Mutating a minibinder against a C-type lectin domain

The target, from a C-type lectin domain-containing protein of Cyprinodon variegatus: YKIKTFKSLLCAVKILASRLPHINCWFSAKSDLVKRSARCSRGWTPLNGRCFRYIPRPMSWAKAERNCVSMRGNLASVHDIEEYHEIQRLILTSSHEYKETWIGGTDAQEYYHWFWSDGTHFHFTNWCSGEPSNSWNIYGREHCLAINHGQQKCWNDLHCYHRKPSVCAKKGY

The starting binder, 71 residues long: QLSPMDLEYQKMLKHKAKEQSDHQAHLAVIAASGDDDDEEDDELGRRTYAREMAEIRDFENKYKAYKAAQQ

Predicted complex (target, then binder):
């Protein structure tokens, strides 16, 4: 019994492996790149092992989620800062600015309990200072998650009826 | 130094400013789009904003009475 450390140690030079014929180190470095890159249908961008698509048409969160579902995806979930920055880059390249944009976060099922519409675990956050706002007087009011809010381009919660562009995500093939 | 009511009033002021700002952005998007297939969401938005503003006004009245009672 041993942990598969031979690949980890030899693949400590992953940058060099991307230029070498060693299939395991190249595969490990490509595995890191493949976590950001998958086979995606036309119009979808491979990022971190998933496929993403920016939808420029402003629509409510619910319509945006249904639109993503119609394309066999969901509004995007975000699980670390690097994934967040890649999604922001997608928005920038697609719209030529960091537009405030819907992603898959919502607390509409249970106030102040956030979840991703794709069912993945909600643990990484990048809320703007003071967000999510405590609804000063309102229980059970639905809020949805928009990214690229304000100067810091962080996360904001707001009522889900607002029209915003969106980012869909789905599995690659 | 601030009473619980004073703290709640400060939270309400921030909430009010955010709701007003978000609503103005919403109206700008509606004006730019002209798309009728979102009419149900636009009506929900109008009702939600009106409800939020009414709750804010009710709190403002309660706070005014609270401050008057302190004198």
């Amino acid at each position: 019994y041993k942990i598969k450390t031979f690949k980890s140690l030899l693949c400590a030079v992953k940058i060099l492996a991307s230029r070498l014929p060693h299939i395991n180190c190249w595969f490990s470095a490509k595995s890191d790149l493949v976590k950001r890159s998958a086979r995606c249908s036309r119009g979808w961008t491979p990022l971190n092992g998933r496929c993403f698509r920016y939808i420029p048409r402003p629509m409510s969160w619910a319509k945006a989620e249904r639109n993503c579902v119609s394309m066999r995806g969901n509004l995007a979930s975000v699980h670390d800062i690097e994934e967040y920055h890649e999604i922001q880059r997608l928005i920038l390249t697609s719209s030529h600015e960091y537009k405030e944009t819907w992603i898959g976060g919502t607390d509409a099922q249970e106030y102040y309990h956030w979840f991703w519409s794709d069912g993945t675990h909600f643990h990484f956050t990048n809320w703007c200072s003071g967000e999510p706002s405590n609804s000063w007087n309102i229980y059970g009011r639905e809020h949805c998650l928009a990214i690229n809010h304000g100067q810091q381009k962080c996360w904001n919660d707001l009522h889900c009826y607002h029209r915003k562009p969106s980012v869909c995500a789905k599995k690659g093939y | 130094q601030l009473s619980p009511m004073d703290l709640e009033y400060q939270k309400m002021l921030k909430h009010k400013a955010k709701e007003q700002s978000d609503h103005q952005a919403h109206l700008a998007v509606i004006a730019a789009s002209g798309d009728d297939d979102d009419e149900e969401d636009d009506e929900l938005g109008r009702r939600t904003y009106a409800r939020e503003m009414a709750e804010i006004r009710d709190f403002e009245n309660k706070y005014k009475a609270y401050k008057a009672a302190q004198q």

The site consists mostly of target loops, presenting aromatic Trp136 and Tyr161, acidic Glu131 and Asp157, and a basic patch of Arg57, Lys63 and Arg163. The binder meets it with two helices and their connecting loop. All structures and binding effects here are computed, not measured. Each trial mutates the reference, meaning the best binder so far.

1. Q: What does aspartate 41 to histidine do in helix 2?

A: It is predicted to be harmless, and the reference stays. His41 still touches target Ser60 but loses the hydrogen bond to it and the salt bridge to target Lys63. Binder Asp38 trades target Arg163 for bonds to Ser60, which may compensate.

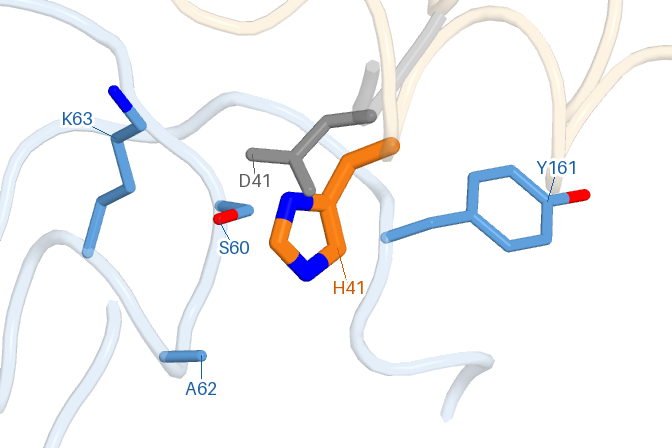
Aspartate 41 (gray) to histidine (orange), with target Ser60 and Lys63 (blue). Each close-up shows one of several predicted models, with close polar atoms joined by dashes; the discussion ignores those that don't recur across predictions.

2. Q: How does histidine 26 to asparagine fare in helix 1?

A: It ranks better and becomes the reference. Histidine lies against target Tyr161 and His162. The smaller amide keeps the His162 contact and hydrogen-bonds to the backbone of target Arg163, while binder Ile30 settles against that arginine. These gains plausibly outweigh leaving Tyr161.

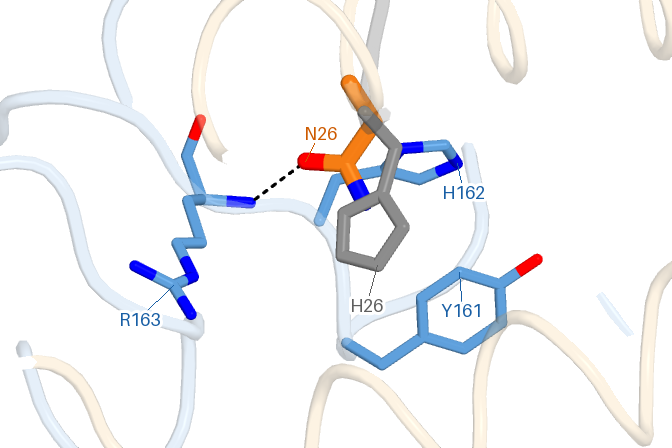
Histidine 26 to asparagine, with target Tyr161, His162 and Arg163.

3. Q: What follows from asparagine 26 to serine?

A: Predicted binding is weaker. Serine hydrogen-bonds to target His162 instead of the Arg163 backbone, and binder Ile30 loses its contact. The choice of bonding partner, or the packing around it, seems to matter.

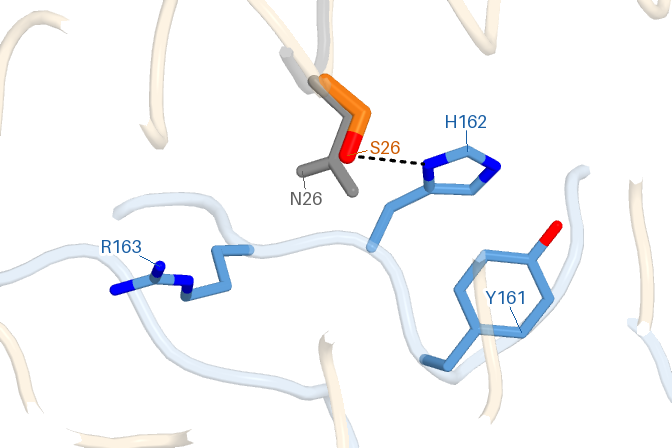
Asparagine 26 to serine, beside target His162 and Arg163.

4. Q: How does glutamate 52 to glutamine, in helix 2, compare?

A: It ranks about level and is not kept. The neutral amide retains the hydrogen bond to target His159, while binder positions 52 and 55 both lose salt bridges to target Arg141. Those bridges appear dispensable.

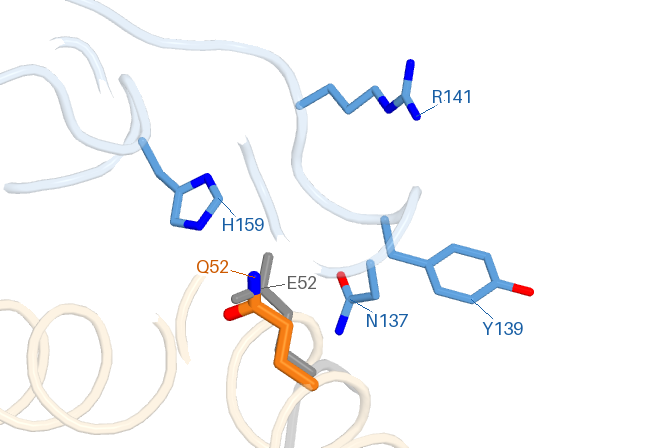
Glutamate 52 to glutamine, with target Arg141 and His159.

5. Q: What comes of combining glutamate 19 to phenylalanine, aspartate 22 to glutamate and asparagine 26 to serine in helix 1 with threonine 48 to methionine in helix 2?

A: The combination is inferior by the score. Phe19 replaces a hydrogen bond to target His159 with packing against His159 and Tyr161, and binder Glu52 loses its His159 bond too. Glu22 adds a bond to target Asn156, Met48 stays on Tyr161, and Ser26 here keeps the backbone bond. Depriving His159 of polar partners may hurt, but no cause is isolated.

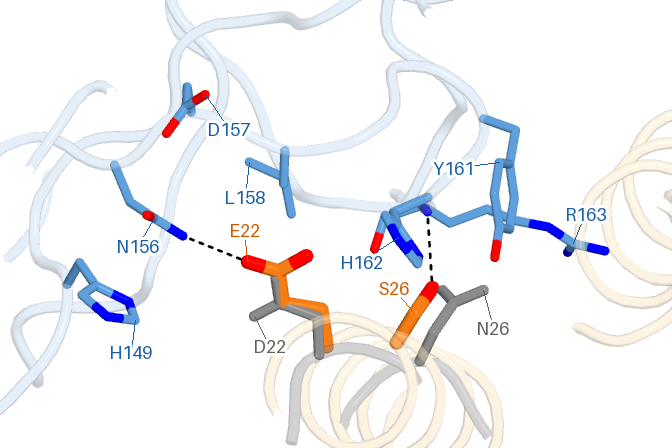
Aspartate 22 to glutamate and asparagine 26 to serine, with target Asn156, Leu158 and Arg163.

6. Q: What is the effect of isoleucine 56 to glutamate in helix 2?

A: Predicted binding is essentially unchanged, so isoleucine stays. Either side chain rests against target Trp136, suggesting that this contact needs no branched hydrophobic residue. Binder Glu19 loses its hydrogen bond to target His159 without evident cost.

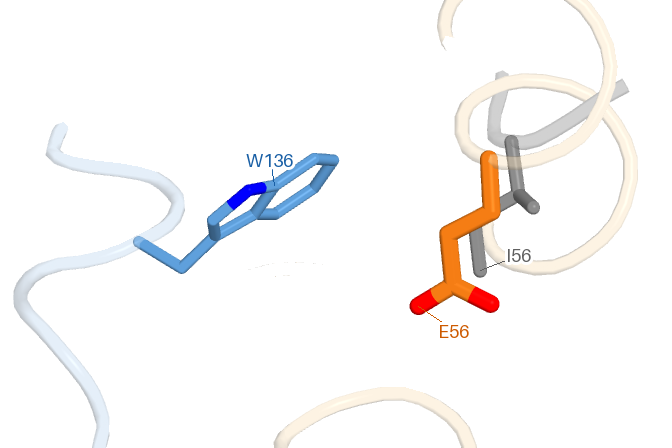
Isoleucine 56 to glutamate, beside target Trp136.

7. Q: What about asparagine 26 to alanine, the loop mutations aspartate 36 to glutamate and aspartate 37 to tryptophan, and arginine 51 to aspartate in helix 2?

A: This design ranks far worse. Ala26 loses the bond to the target Arg163 backbone, and binder Ile30 disengages. The salt bridge to target Arg57 passes from position 37 to Glu36, leaving Trp37 without a steady partner, while Asp51 only grazes target Arg141. Losing Asn26 probably contributes, though its share is unknown.

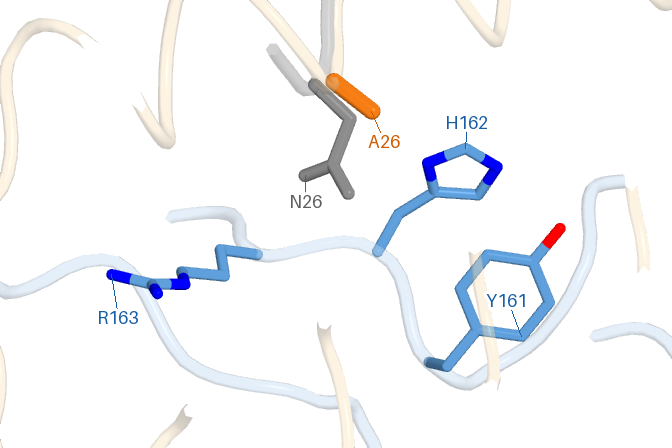
Asparagine 26 to alanine, with target His162 and Arg163.

8. Q: Where does glutamate 55 to phenylalanine, in helix 2, rank?

A: About even with the reference, which stands. A salt bridge to target Arg141 gives way to packing against target Asn137, and binder Arg51 no longer sits near Arg141's like charge. The effects may cancel.

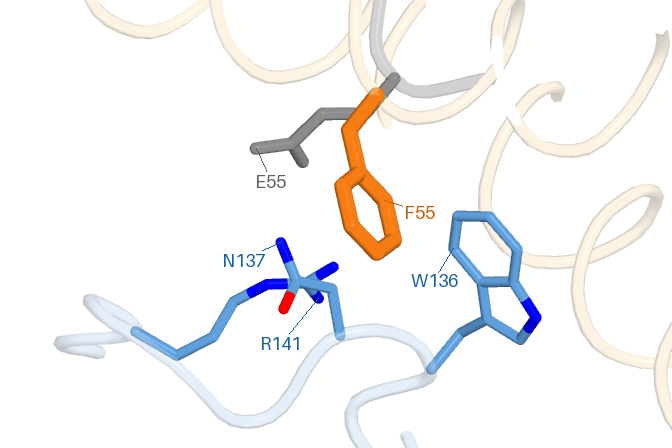
Glutamate 55 to phenylalanine, with target Asn137 and Arg141.

9. Q: What does valine 29 to leucine do in helix 1?

A: It makes a poorer predicted binder. Both residues lie against target Pro58 and Arg163, so these contacts do not explain the drop. Leucine may fit less well, and binder Asp22 also comes near the like charge of target Glu100.

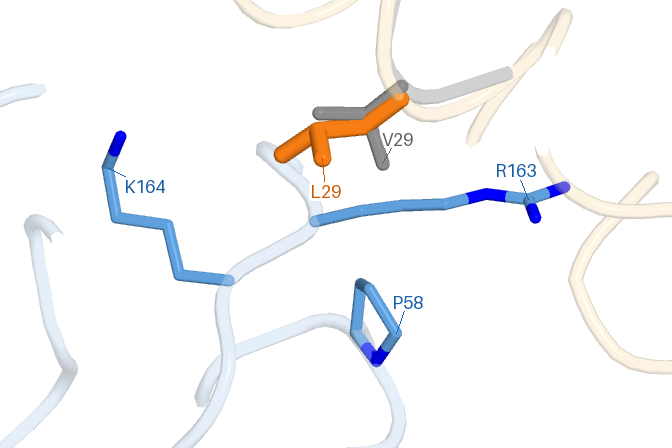
Valine 29 to leucine, with target Pro58, Arg163 and Lys164.

10. Q: How does the loop mutation aspartate 38 to glutamine fare?

A: It is superior by the score and joins the reference. Aspartate offers a salt bridge to target Lys63. The longer, neutral glutamine hydrogen-bonds to the target backbone at Pro58 and Ser60 and nestles against Met59, Lys63 and Arg163. Close fit apparently counts for more here than opposite charge.

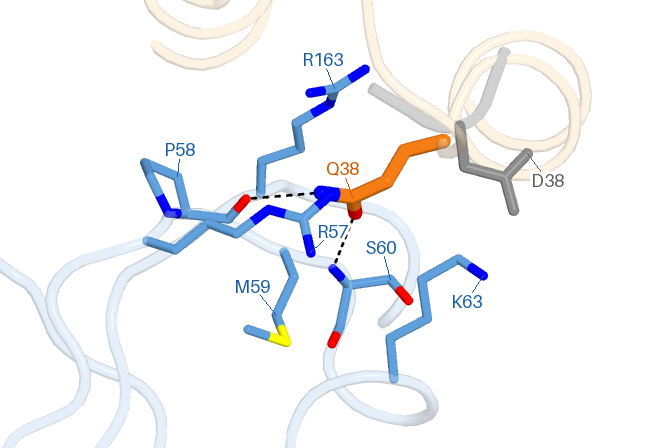
Aspartate 38 to glutamine, with target Pro58, Met59, Ser60 and Lys63.

11. Q: What results from valine 29 to glutamate plus, in helix 2, glutamate 55 to glycine, isoleucine 56 to tyrosine and glutamine 70 to alanine?

A: The set is predicted to be harmful. Glu29 gains a salt bridge to target Lys99 but leaves target Arg163. Tyr56 still meets target Trp136, Gly55 hardly reaches the target, and position 70 remains uninvolved. Lost packing, glycine's tendency to loosen helices, or binder Glu19 and Asp22 approaching target Glu142 could each contribute.

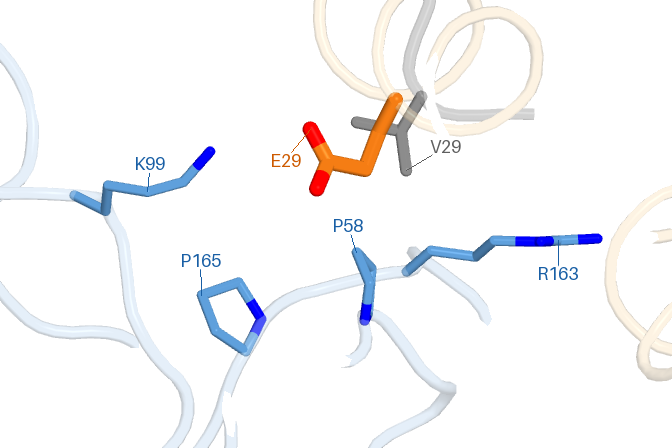
Valine 29 to glutamate, with target Pro58, Lys99 and Arg163.

12. Q: How do lysine 18 to arginine in helix 1, aspartate 36 to proline in the loop, and glutamate 39 to asparagine and glutamate 52 to aspartate in helix 2 perform together?

A: They rank worse. Arg18 gains salt bridges to target Glu131 and Glu142, and Asp52 preserves glutamate's contacts. However, target Arg163 loses its salt bridge from binder position 36, a faint contact from 39 and packing from binder Ile30. Those losses may outweigh the gains.

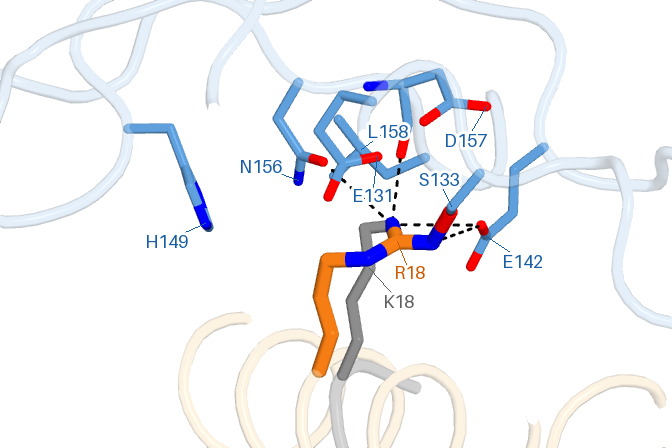
Lysine 18 to arginine, with target Glu131, Glu142 and Asn156.

13. Q: What happens with methionine 12 to glutamine, histidine 15 to phenylalanine and aspartate 22 to histidine in helix 1, plus isoleucine 56 to valine?

A: Predicted binding is stronger, and all four enter the reference. Positions 12, 15 and 56 still contact target Trp136, whose ring may prefer nonpolar phenylalanine. His22 stays against target Leu158, adds a hydrogen bond to Asn156 and removes a negative charge near target Glu100. Binder Lys18 gains salt bridges to target Glu131 and Asp157 and a bond to Ser133. No single mutation can take the credit.

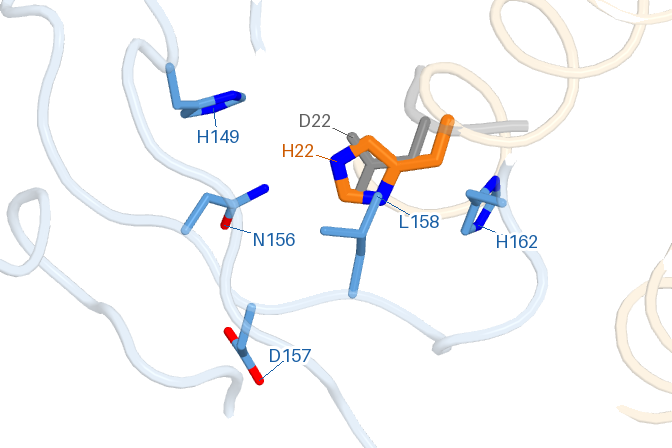
Aspartate 22 to histidine, with target Asn156, Asp157 and Leu158.

14. Q: What does asparagine 26 to histidine do in this setting?

A: It is inferior by the score. Histidine regains target Tyr161 but forfeits the Arg163 backbone bond and the packing by binder Ile30. This mirrors trial 2, so the preference for asparagine survives the intervening mutations.

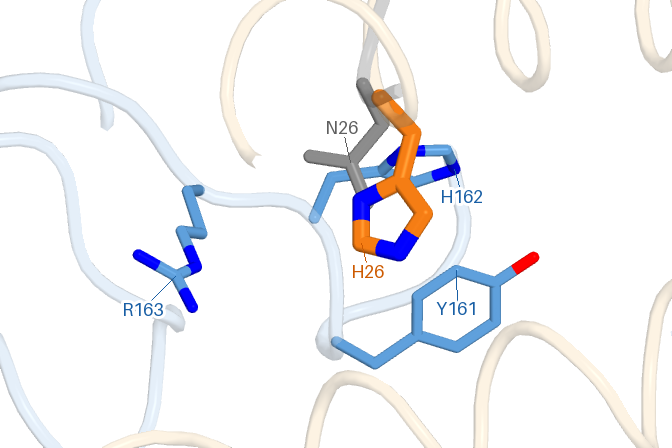
Asparagine 26 to histidine, with target Tyr161, His162 and Arg163.

15. Q: How does glycine 45 to methionine, in helix 2, compare?

A: It is predicted to be harmless but is not adopted. Methionine reaches across to target Tyr161, which glycine scarcely touches, while binder Arg51 leaves target Tyr139. The added packing brings no evident net gain.

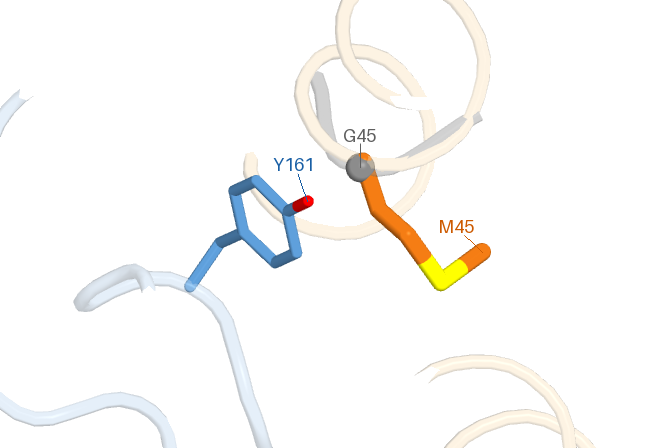
Glycine 45 to methionine, beside target Tyr161.

16. Q: What comes of glutamine 12 to methionine, phenylalanine 15 to histidine, histidine 22 to aspartate and asparagine 26 to histidine?

A: Predicted binding is far weaker. Positions 12 and 15 still touch target Trp136, but 22 and 26 lose their hydrogen bonds to target Asn156 and Arg163. Binder Lys18 loses its salt bridges, perhaps because nearby Asp22 competes for its charge. The drop exceeds that of trial 14, suggesting that position 26 is only part of the cause.

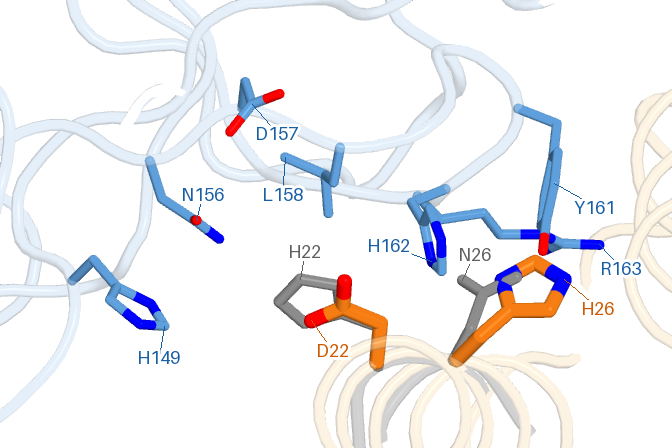
Histidine 22 to aspartate and asparagine 26 to histidine, with target Asn156, Leu158 and Arg163.

17. Q: What about glutamine 12 to methionine, phenylalanine 15 to histidine and histidine 23 to tyrosine in helix 1, with glycine 45 to methionine?

A: This is a far poorer predicted binder. Contacts with target Trp136 persist, position 23 still only brushes target His162, and Met45 meets target Tyr161 and His162. Helix 2 exchanges packing against target Tyr139 for salt bridges to Arg141. The contacts offer no clear explanation. Since Met45 alone is tolerated, the mutations at 12 and 15, shared with trial 16, are plausible suspects.

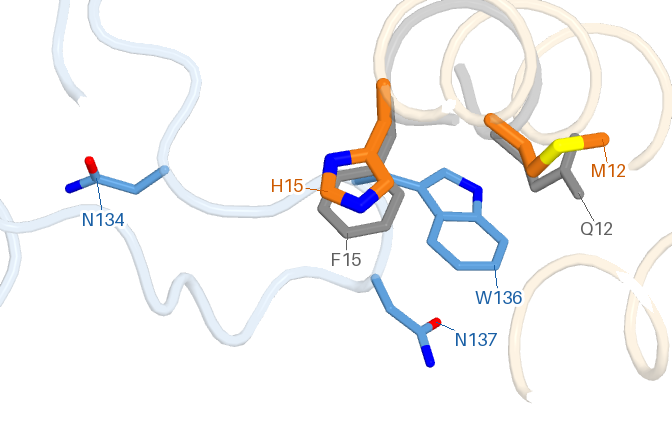
Phenylalanine 15 to histidine and glutamine 12 to methionine, with target Trp136.

18. Q: How does valine 29 to leucine fare on the current reference?

A: It ranks worse, as in trial 9. Leucine keeps valine's contacts with target Pro58 and Arg163, and binder Asp36 even gains a salt bridge to Arg163. With binder Asp22 now absent, side-chain shape is a likelier common cause than charge repulsion.

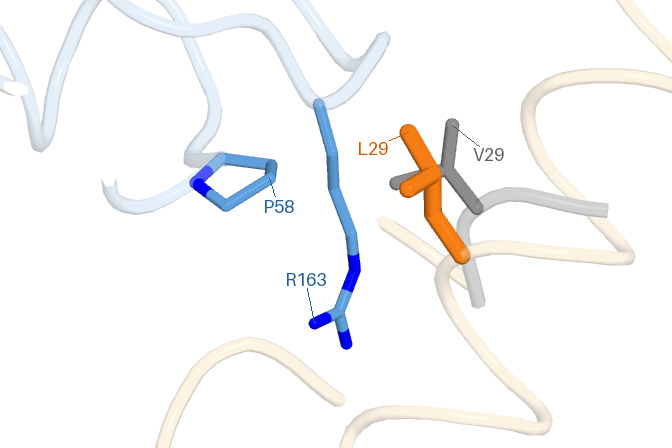
Valine 29 to leucine, with target Pro58 and Arg163.

The best design is the reference from trial 13, carrying Gln12, Phe15, His22, Asn26, Gln38 and Val56. It ranks far better than the start, and its interface is predicted with confidence.

Its sequence: QLSPMDLEYQKQLKFKAKEQSHHQANLAVIAASGDDDQEEDDELGRRTYAREMAEVRDFENKYKAYKAAQQ

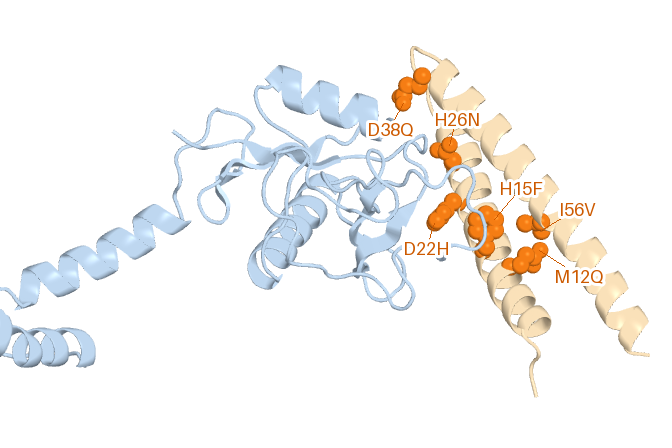
The final complex, with the target pale blue, the binder pale orange and side chains that differ from the start as orange spheres.

What does this target want from a binder? The predictions most clearly favor neutral amides that reach its backbone: binder Asn26 at target Arg163, and binder Gln38 at target Pro58 and Ser60. They also favor compact Val29, which packs against target Arg163 alongside binder Ile30. Supported only as a group are binder Gln12, Phe15 and Val56 around target Trp136, and binder His22 at target Asn156 and Leu158. With that group in place, binder Lys18 pairs with target Glu131 and Asp157.

Helix 2 covers target Tyr161, His159 and Trp136, yet tolerates the single mutations tried at 41, 45, 52, 55 and 56. The predictions disfavor histidine or serine at 26, leucine at 29, and combinations that restore Met12 and His15. They give little reason to add salt bridges at the expense of close packing around target Arg163.